A binder for this site must deal with several kinds of surface at once. The bacterial molybdopterin synthase sulfur carrier subunit presents nonpolar side chains on its strands, charged ones on nearby helices, and a glycine-ended tail whose polar groups lie mostly in the backbone. The binder is an antibody Fv. All effects described here come from predicted structures and computed outcomes, and none has experimental confirmation.

Target sequence: MPEVTLRLYSVLREIVGEGKIIMNVPEGSSVKELIRSLFDQYKEKFIERYGSLFKKKNMEERFLVFINNNPISSLNGFETKLKDKDKVEILEPISGG

Starting design: VH: EVKLLESGPGLVQPSQTLSLTCTVSGFSLRFYGDSWVRQPPGKGLEWIAAINYDGGEYYNSALKSRLSINRDTSKSQVFLKMNSLQTEDTAIYFCTRSTILTPFSYWGPGTMVTVSS VL: DIQMTQSPPSLSASLGDKVTITCQASQDIVFLLAWYQQKPGKAPRQLIRYAKVLALGTPSRFSGSGSGRDFSFSISNVASEDIASYYCLQEFYGLTFGAGTKLEIK

Predicted complex (target, then binder):
Amino acid sequence: MPEVTLRLYSVLREIVGEGKIIMNVPEGSSVKELIRSLFDQYKEKFIERYGSLFKKKNMEERFLVFINNNPISSLNGFETKLKDKDKVEILEPISGG
Amino acid sequence: EVKLLESGPGLVQPSQTLSLTCTVSGFSLRFYGDSWVRQPPGKGLEWIAAINYDGGEYYNSALKSRLSINRDTSKSQVFLKMNSLQTEDTAIYFCTRSTILTPFSYWGPGTMVTVSS
Amino acid sequence: DIQMTQSPPSLSASLGDKVTITCQASQDIVFLLAWYQQKPGKAPRQLIRYAKVLALGTPSRFSGSGSGRDFSFSISNVASEDIASYYCLQEFYGLTFGAGTKLEIK
């Protein structure tokens, strides 16, 4: 199982309670699946923070994600597959849309 | 075609309140954020405020006490108010569209605001 | 609040030169730094986002690098159409432009 290191910033750090966590993910897991697993683990805090927005399809698209210093927009977006030892940074940008 | 157009008073006196309107077309404010950026003559750019597609409001902390931003999505308009104007608020005020992928992707032509007695 | 220190305030270059502009953030902003070009009398245009990713339509002679607090922007093979002011923008917490760098061609 691939082991990934997550660095979490701002509101994600508050929700998770830590700025760095290590996760084992199933082989072939995508960035989308990783973020949705965080949503599920901390569901009550995500609902408290985001209200009705949390139920919208593609809620994960609110977050900027970098894998090994590269934005996922330069990779395969949220369908980018995670590999063992990947360093994943996740944050919510202030100027969104 | 995406367009943004600023409108404002041009000349205002110190201590008065600035009211600016950004009228947009070619996209919906329900799906895109809008920001205000100003530039004093001969000087650099300064972000002022933003309103996100979900209605979230964000302000430059140095100016926050004097600012309010709001919108009417049905009229495709964003409004900026800045009270207690001073001469250093003299600038070109730009309205700009942003998304997560391309912040400040489209800009209006700007409107000049001169604060003088 | 995050402060951005941009250097130099102005540059004079010959056609074909390589020039480099720097921005330093007052705190760690990860990769959330963009570079904008503003030609006289025009609205700014994004050239680079996330420190190093070229925006659509940005010529490959433009490049960016850096992370954390220290960022660089370079123009290789400077051309006459590159006469402009250049600004960094941090997008990590609030939005803060650097003071700008005016590029002149001699």

Numbering runs sequentially along each chain. Binder residues are labelled heavy or light, and unlabelled residues are the target's. At the start, the light chain covers Y9, L64, F66 and L91, while the heavy chain reaches R62 and the tail. Each trial alters the incumbent, the best design up to that point.

## Trial 1: heavy 58

The replacement is Y to S at heavy position 58, where tyrosine grazes I94. Should the binder carry it, its predicted affinity will fall, and it is not kept. The variant cannot be placed reliably on the target, so the cause is uncertain, though the ring may support the tail more than its faint contact suggests.

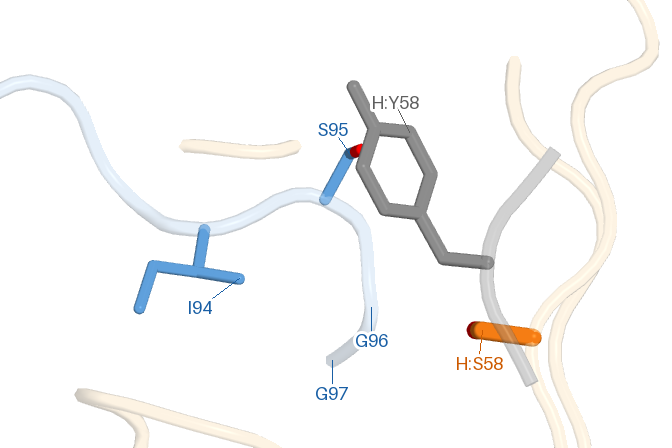
Heavy Y to S at position 58 near I94 through G97, with the old side chain gray, the new one orange and target residues blue. These views use one predicted model apiece and draw its polar contacts as dashes; some don't hold up in repeat predictions, and the text doesn't count them.

## Trial 2: heavy 99, light 52

T to D at heavy position 99 accompanies K to N at light position 52. The threonine has no lasting contact, and the lysine hydrogen-bonds to N70. The pair appears to impair predicted binding and is dropped. No dependable binding geometry emerges, leaving the added charge and the lost lysine both under suspicion.

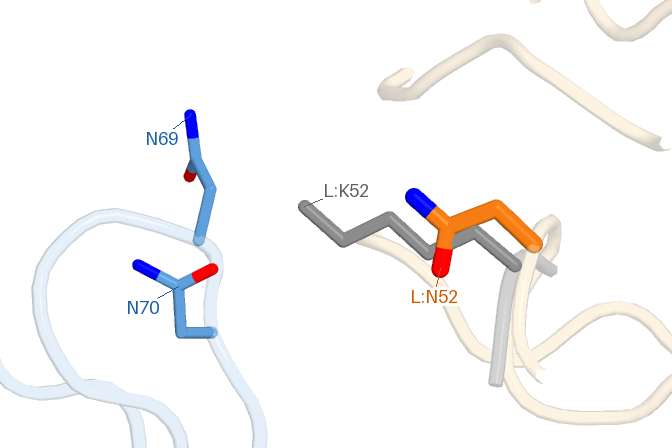
Light K to N at position 52, with N69 and N70.

## Trial 3: heavy 53 and 101

Y to F at heavy position 53 removes a hydrogen bond to R62, and L to Q at heavy position 101 replaces a residue without stable contacts. Introduced into the incumbent, they produce a predicted gain in binding, and both are kept. Phenylalanine lies against R62, while glutamine brushes E61, F63 and L64. A ring alone may suit arginine's flat side chain, or the amide may favor the nearby backbone.

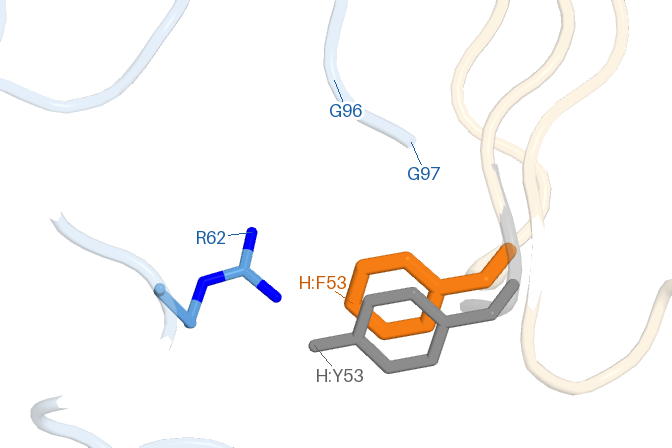
Heavy Y to F at position 53, with R62, G96 and G97.

## Trial 4: light 52 and 91

K to H at light position 52 comes with E to S at light position 91. The lysine bonds to N70, and the glutamate skims I94. For this variant, the computed affinity improves, making it the incumbent. Histidine hydrogen-bonds to the N69 backbone, serine sits lightly by P93 and S95, and light V30 gains L91. Either the new bond or the removal of charge beside an uncharged tail could be responsible.

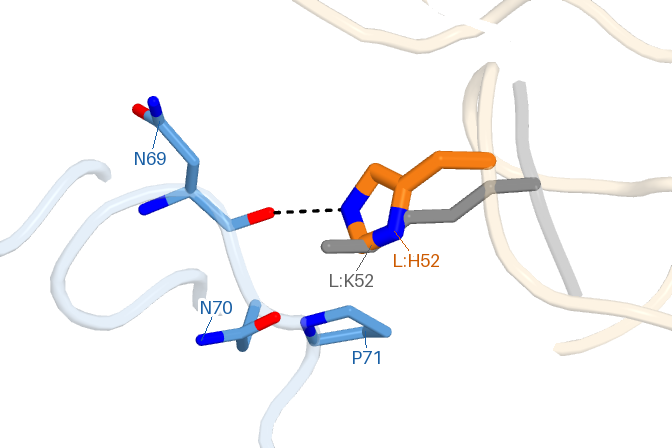
Light K to H at position 52, with N69, N70 and P71.

## Trial 5: heavy 101, light 32

The replacements are Q to A at heavy position 101 and L to F at light position 32. The glutamine brushes F63, L64 and S73; the leucine nestles among L64, F66 and L91. Modelled engagement with the target likely fades sharply, and the incumbent stands. The complex is too uncertain to read. A rigid ring may crowd the strands, but the missing amide could also matter.

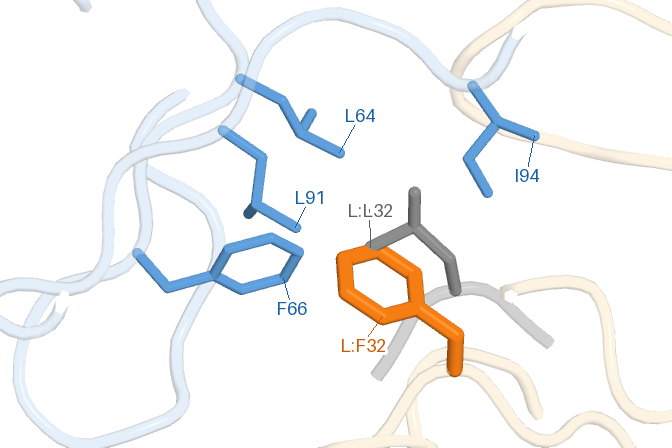
Light L to F at position 32, with L64, F66, L91 and I94.

## Trial 6: heavy 102, light 31

T to V at heavy position 102, which makes no regular contact, joins F to S at light position 31, which meets F66 and N69. Should the binder carry both, its predicted affinity will hold roughly steady, so neither is adopted. Serine retains only F66, which light V30 now also reaches. Heavy D54 loses its salt bridge to R62, heavy Y58 leaves I94, and light H52 releases N69. The contacts do not explain why these losses cost so little.

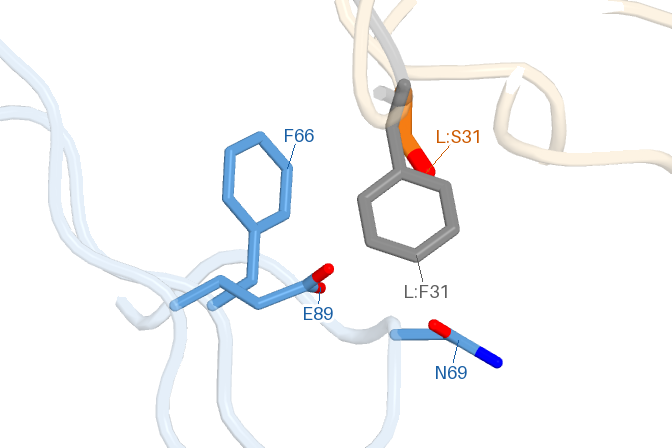
Light F to S at position 31, with F66, N69 and E89.

## Trial 7: light 31

F to Q at light position 31 exchanges the ring against F66 and N69 for an amide. It appears to have little effect on predicted binding, and phenylalanine stays. Glutamine keeps both contacts and hydrogen-bonds to the N69 backbone. That bond may only repay the cost of taking the amide out of water.

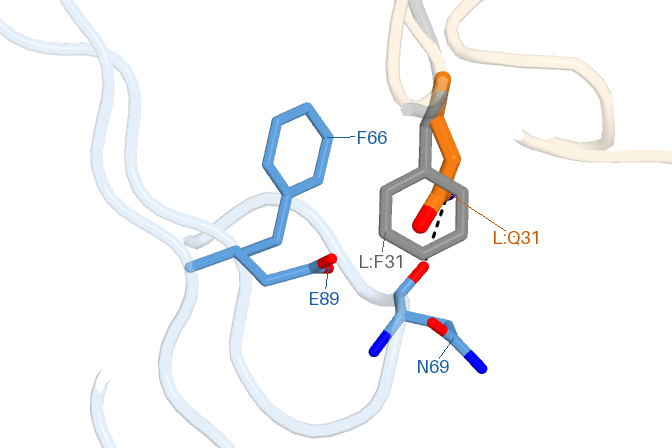
Light F to Q at position 31, with F66, N69 and E89.

## Trial 8: heavy 98, light 30

S to T at heavy position 98, beside G97, is paired with V to L at light position 30, against Y9 and L91. Introduced into the incumbent, they produce a computed loss in binding and are discarded. Threonine just reaches I94, and leucine keeps only Y9. Light S91 and light Y93 make new tail contacts, but light H52 and light V53 lose N69 and P71. The extra bulk may displace the light chain.

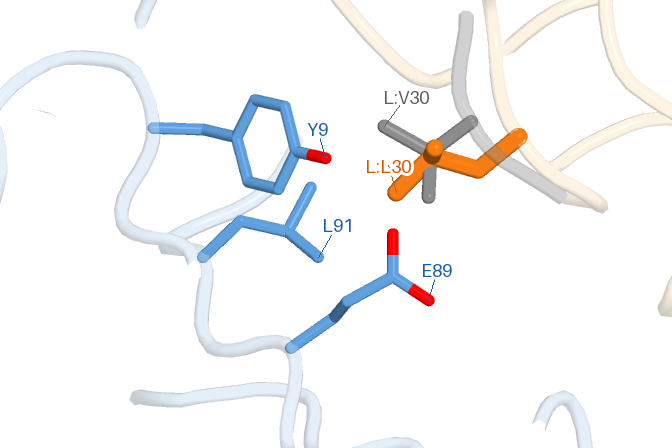
Light V to L at position 30, with Y9, E89 and L91.

## Trial 9: light 94

G to N at light position 94 alters a residue whose backbone hydrogen-bonds to S95. For this variant, the predicted affinity holds about steady, and glycine remains. Asparagine only grazes I94 and S95, and light H52 loses its bond to N69. There seems to be room for a side chain, though this one brings no net benefit.

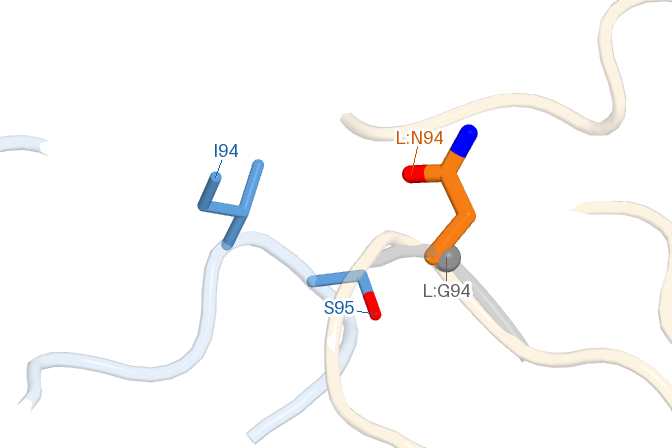
Light G to N at position 94, with I94 and S95.

## Trial 10: light 31

F to L at light position 31 puts an aliphatic group where the ring meets F66 and N69. Modelled engagement likely intensifies, and leucine enters the incumbent. The partners are unchanged, so the contacts alone give no explanation. Leucine may fit more comfortably than a ring while shedding water more easily than glutamine.

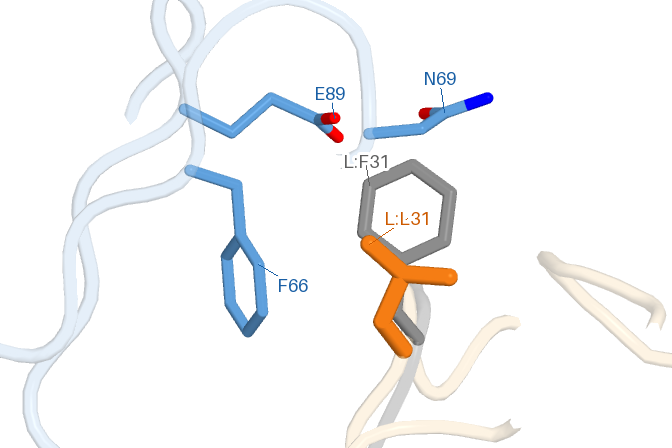
Light F to L at position 31, with F66, N69 and E89.

## Trial 11: heavy 58, light 92

Y to F at heavy position 58, now against S95, accompanies F to V at light position 92, which touches Y9 and L91 and shares a backbone hydrogen bond with I94. Should the binder carry both, its predicted affinity will fall, so the incumbent is retained. The heavy ring moves to I94, valine holds no lasting contact, and the light chain also loses N69 bonding and P71. Losing the light ring is a plausible cause, though the heavy hydroxyl goes too.

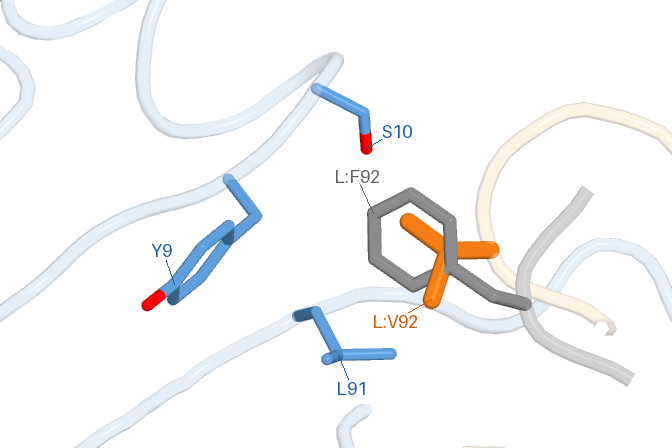
Light F to V at position 92, with Y9, S10 and L91.

## Trial 12: light 31

L to S at light position 31 shortens the side chain against F66 and N69. This appears to impair predicted binding, and leucine stays. Serine reaches only F66, and light H52 switches from the N69 backbone to N70. Since serine roughly matches phenylalanine in trial 6, albeit with a second replacement, leucine's advantage over both probably lies in its intermediate size and nonpolar shape.

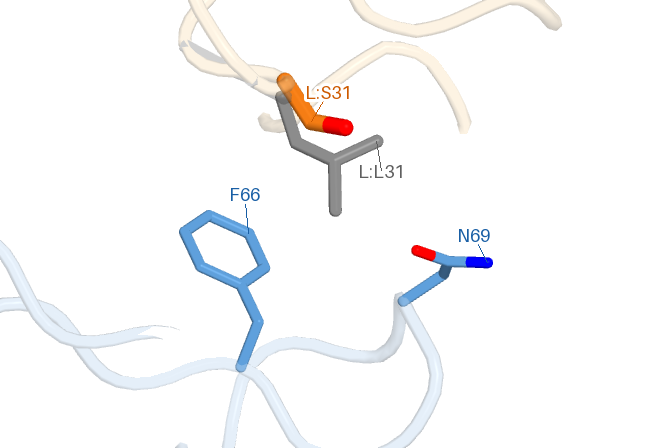
Light L to S at position 31, with F66 and N69.

## Trial 13: heavy 100, light 94

I to L at heavy position 100 comes with G to L at light position 94. The isoleucine contacts R62, L64 and P93; the glycine bonds to I94, backbone to backbone. Introduced into the incumbent, they produce a predicted gain in binding and are carried forward. Both leucines keep their predecessors' contacts, leaving the gain unexplained. A better fit at the heavy position or a stiffer light loop is possible.

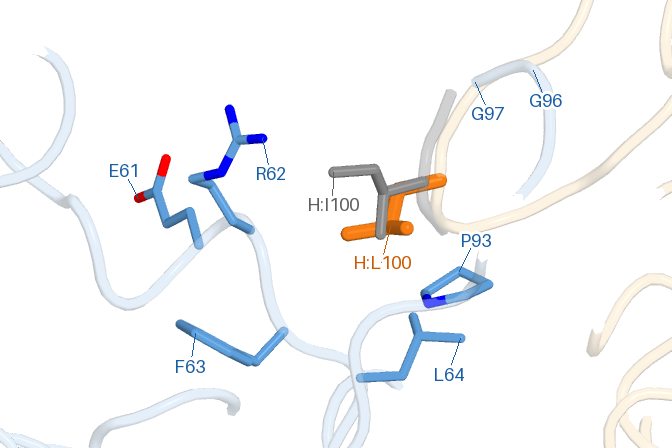
Heavy I to L at position 100, with R62, L64, P93 and neighboring residues.

## Trial 14: heavy 33 and 56

The replacements are G to V at heavy position 33, which skims G97, and G to N at heavy position 56, which has no persistent contact. For this variant, the computed affinity improves, and both are kept. The binder shifts: valine meets I94 as light Y93 leaves it, heavy R30 bonds to the K57 backbone, and heavy F31 settles against E61 and R62. The broader heavy-chain footprint probably helps. Asparagine remains out of contact, but an indirect role cannot be excluded.

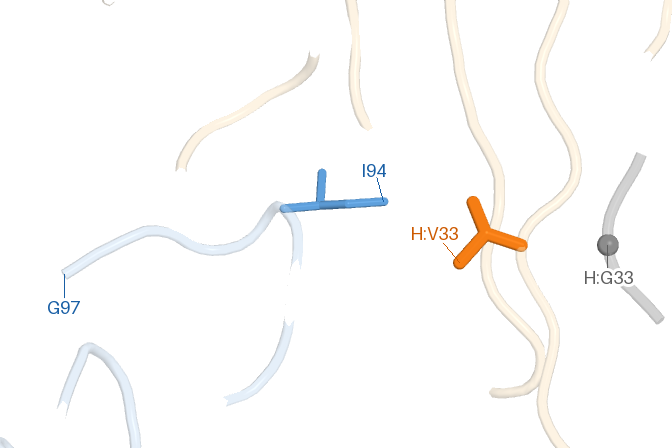
Heavy G to V at position 33, with I94 and G97.

## Trial 15: heavy 31, light 93

F to N at heavy position 31, against E61 and R62, joins Y to W at light position 93, against G96. Modelled engagement likely remains about steady, and neither is adopted. Asparagine only brushes E61, heavy R30 releases K57, and tryptophan spans S95 and G97. Wider coverage of the tail may offset the heavy chain's losses.

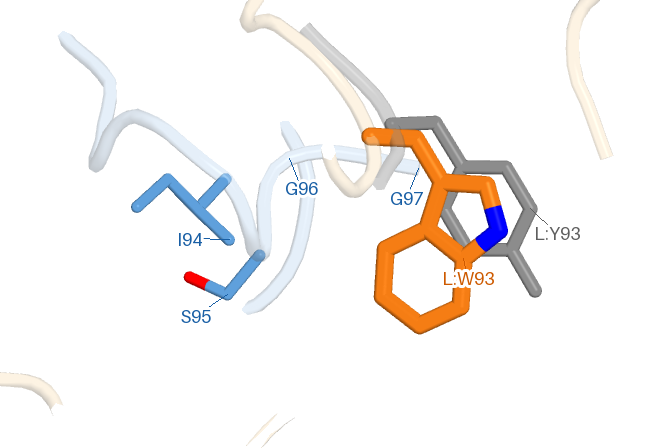
Light Y to W at position 93, with I94 through G97.

## Trial 16: light 32 and 95

L to M at light position 32 accompanies L to S at light position 95. The first leucine contacts L64, F66, L91 and P93, and the second I94. Should the binder carry both, its predicted affinity will fall, so the leucines stay. Methionine keeps the same partners, whereas serine merely grazes S95 and G96. Heavy V33 and light S91 lose I94, although light Y93 regains it. Poorer enclosure of I94 is a possible cause, as is methionine's flexibility.

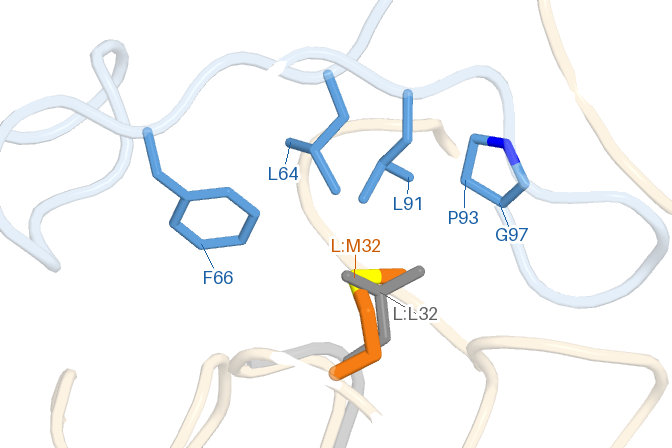
Light L to M at position 32, with L64, F66, L91, P93 and G97.

## Trial 17: light 93 and 95

Y to R at light position 93, against G96, is paired with L to F at light position 95, against I94. They appear to impair predicted binding severely and are rejected. Arginine meets G97 and phenylalanine keeps I94, but light S91 loses its backbone bond to I94, light L32 leaves P93, and heavy D54 leaves L53. The added charge or the larger ring may unseat the tail.

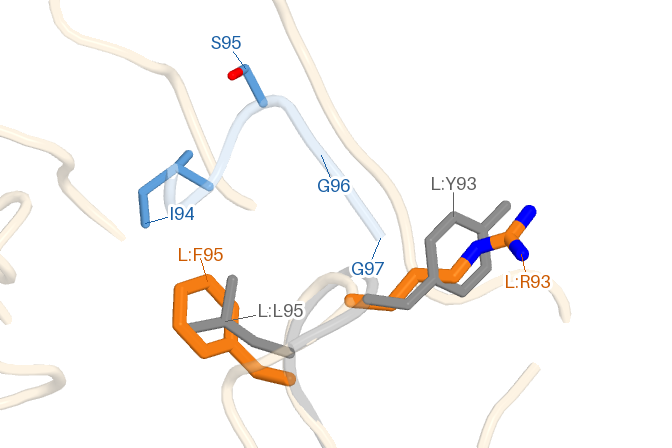
Light Y to R at position 93 and L to F at position 95, with I94 through G97.

## Trial 18: heavy 58, light 31

Y to N at heavy position 58, against I94, comes with L to F at light position 31, against F66 and N69. Introduced into the incumbent, they produce a computed loss in binding and are not kept. Asparagine scarcely reaches I94, phenylalanine keeps both partners, and light S91 and light F92 lose their backbone bonds to I94. Both may contribute, given trials 1 and 10.

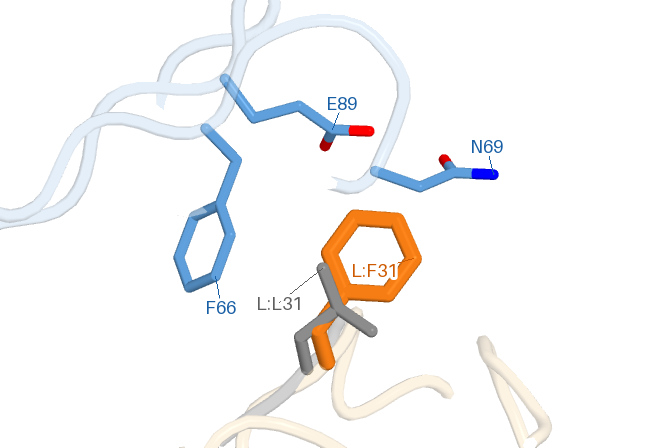
Light L to F at position 31, with F66, N69 and E89.

## The resulting design

The best design is the incumbent from trial 14, with a confidently modelled interface and predicted binding far better than the start's. It gains heavy V33, F53, N56, L100 and Q101, and light L31, H52, S91 and L94.

Final design: VH: EVKLLESGPGLVQPSQTLSLTCTVSGFSLRFYVDSWVRQPPGKGLEWIAAINFDGNEYYNSALKSRLSINRDTSKSQVFLKMNSLQTEDTAIYFCTRSTLQTPFSYWGPGTMVTVSS VL: DIQMTQSPPSLSASLGDKVTITCQASQDIVLLLAWYQQKPGKAPRQLIRYAHVLALGTPSRFSGSGSGRDFSFSISNVASEDIASYYCLQSFYLLTFGAGTKLEIK

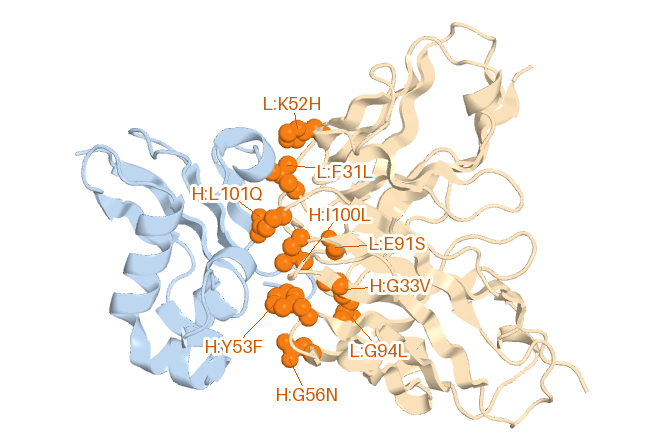
The whole final complex, with the target pale blue, the binder pale orange and side chains that differ from the start as orange spheres.

## What the target wants

Over the strands, the predictions favor compact nonpolar side chains: light V30 against Y9 and L91, light L31 against F66 and N69, and light L32 among L64, F66, L91 and P93. Light Y50 and light F92 add rings against F66 and Y9, and light H52 bonds to the N69 backbone. Only the preference at light 31 is isolated, with leucine outperforming both ring and serine.

Along the tail, the predictions favor backbone hydrogen bonds from light S91, light F92 and light L94, with I94 enclosed by heavy V33, heavy Y58 and light L95, and P93 covered by heavy L100. Around R62, the favored design supplies rings at heavy 31 and 53 and a carboxylate at heavy 54, while the amide of heavy Q101 bonds to the E61 and F63 backbone.

The predictions disfavor serine at heavy 58. With less certainty, because the replacements come in pairs, they also disfavor added bulk at light 30 or 32, a small residue at light 92, arginine at light 93, and serine or phenylalanine at light 95.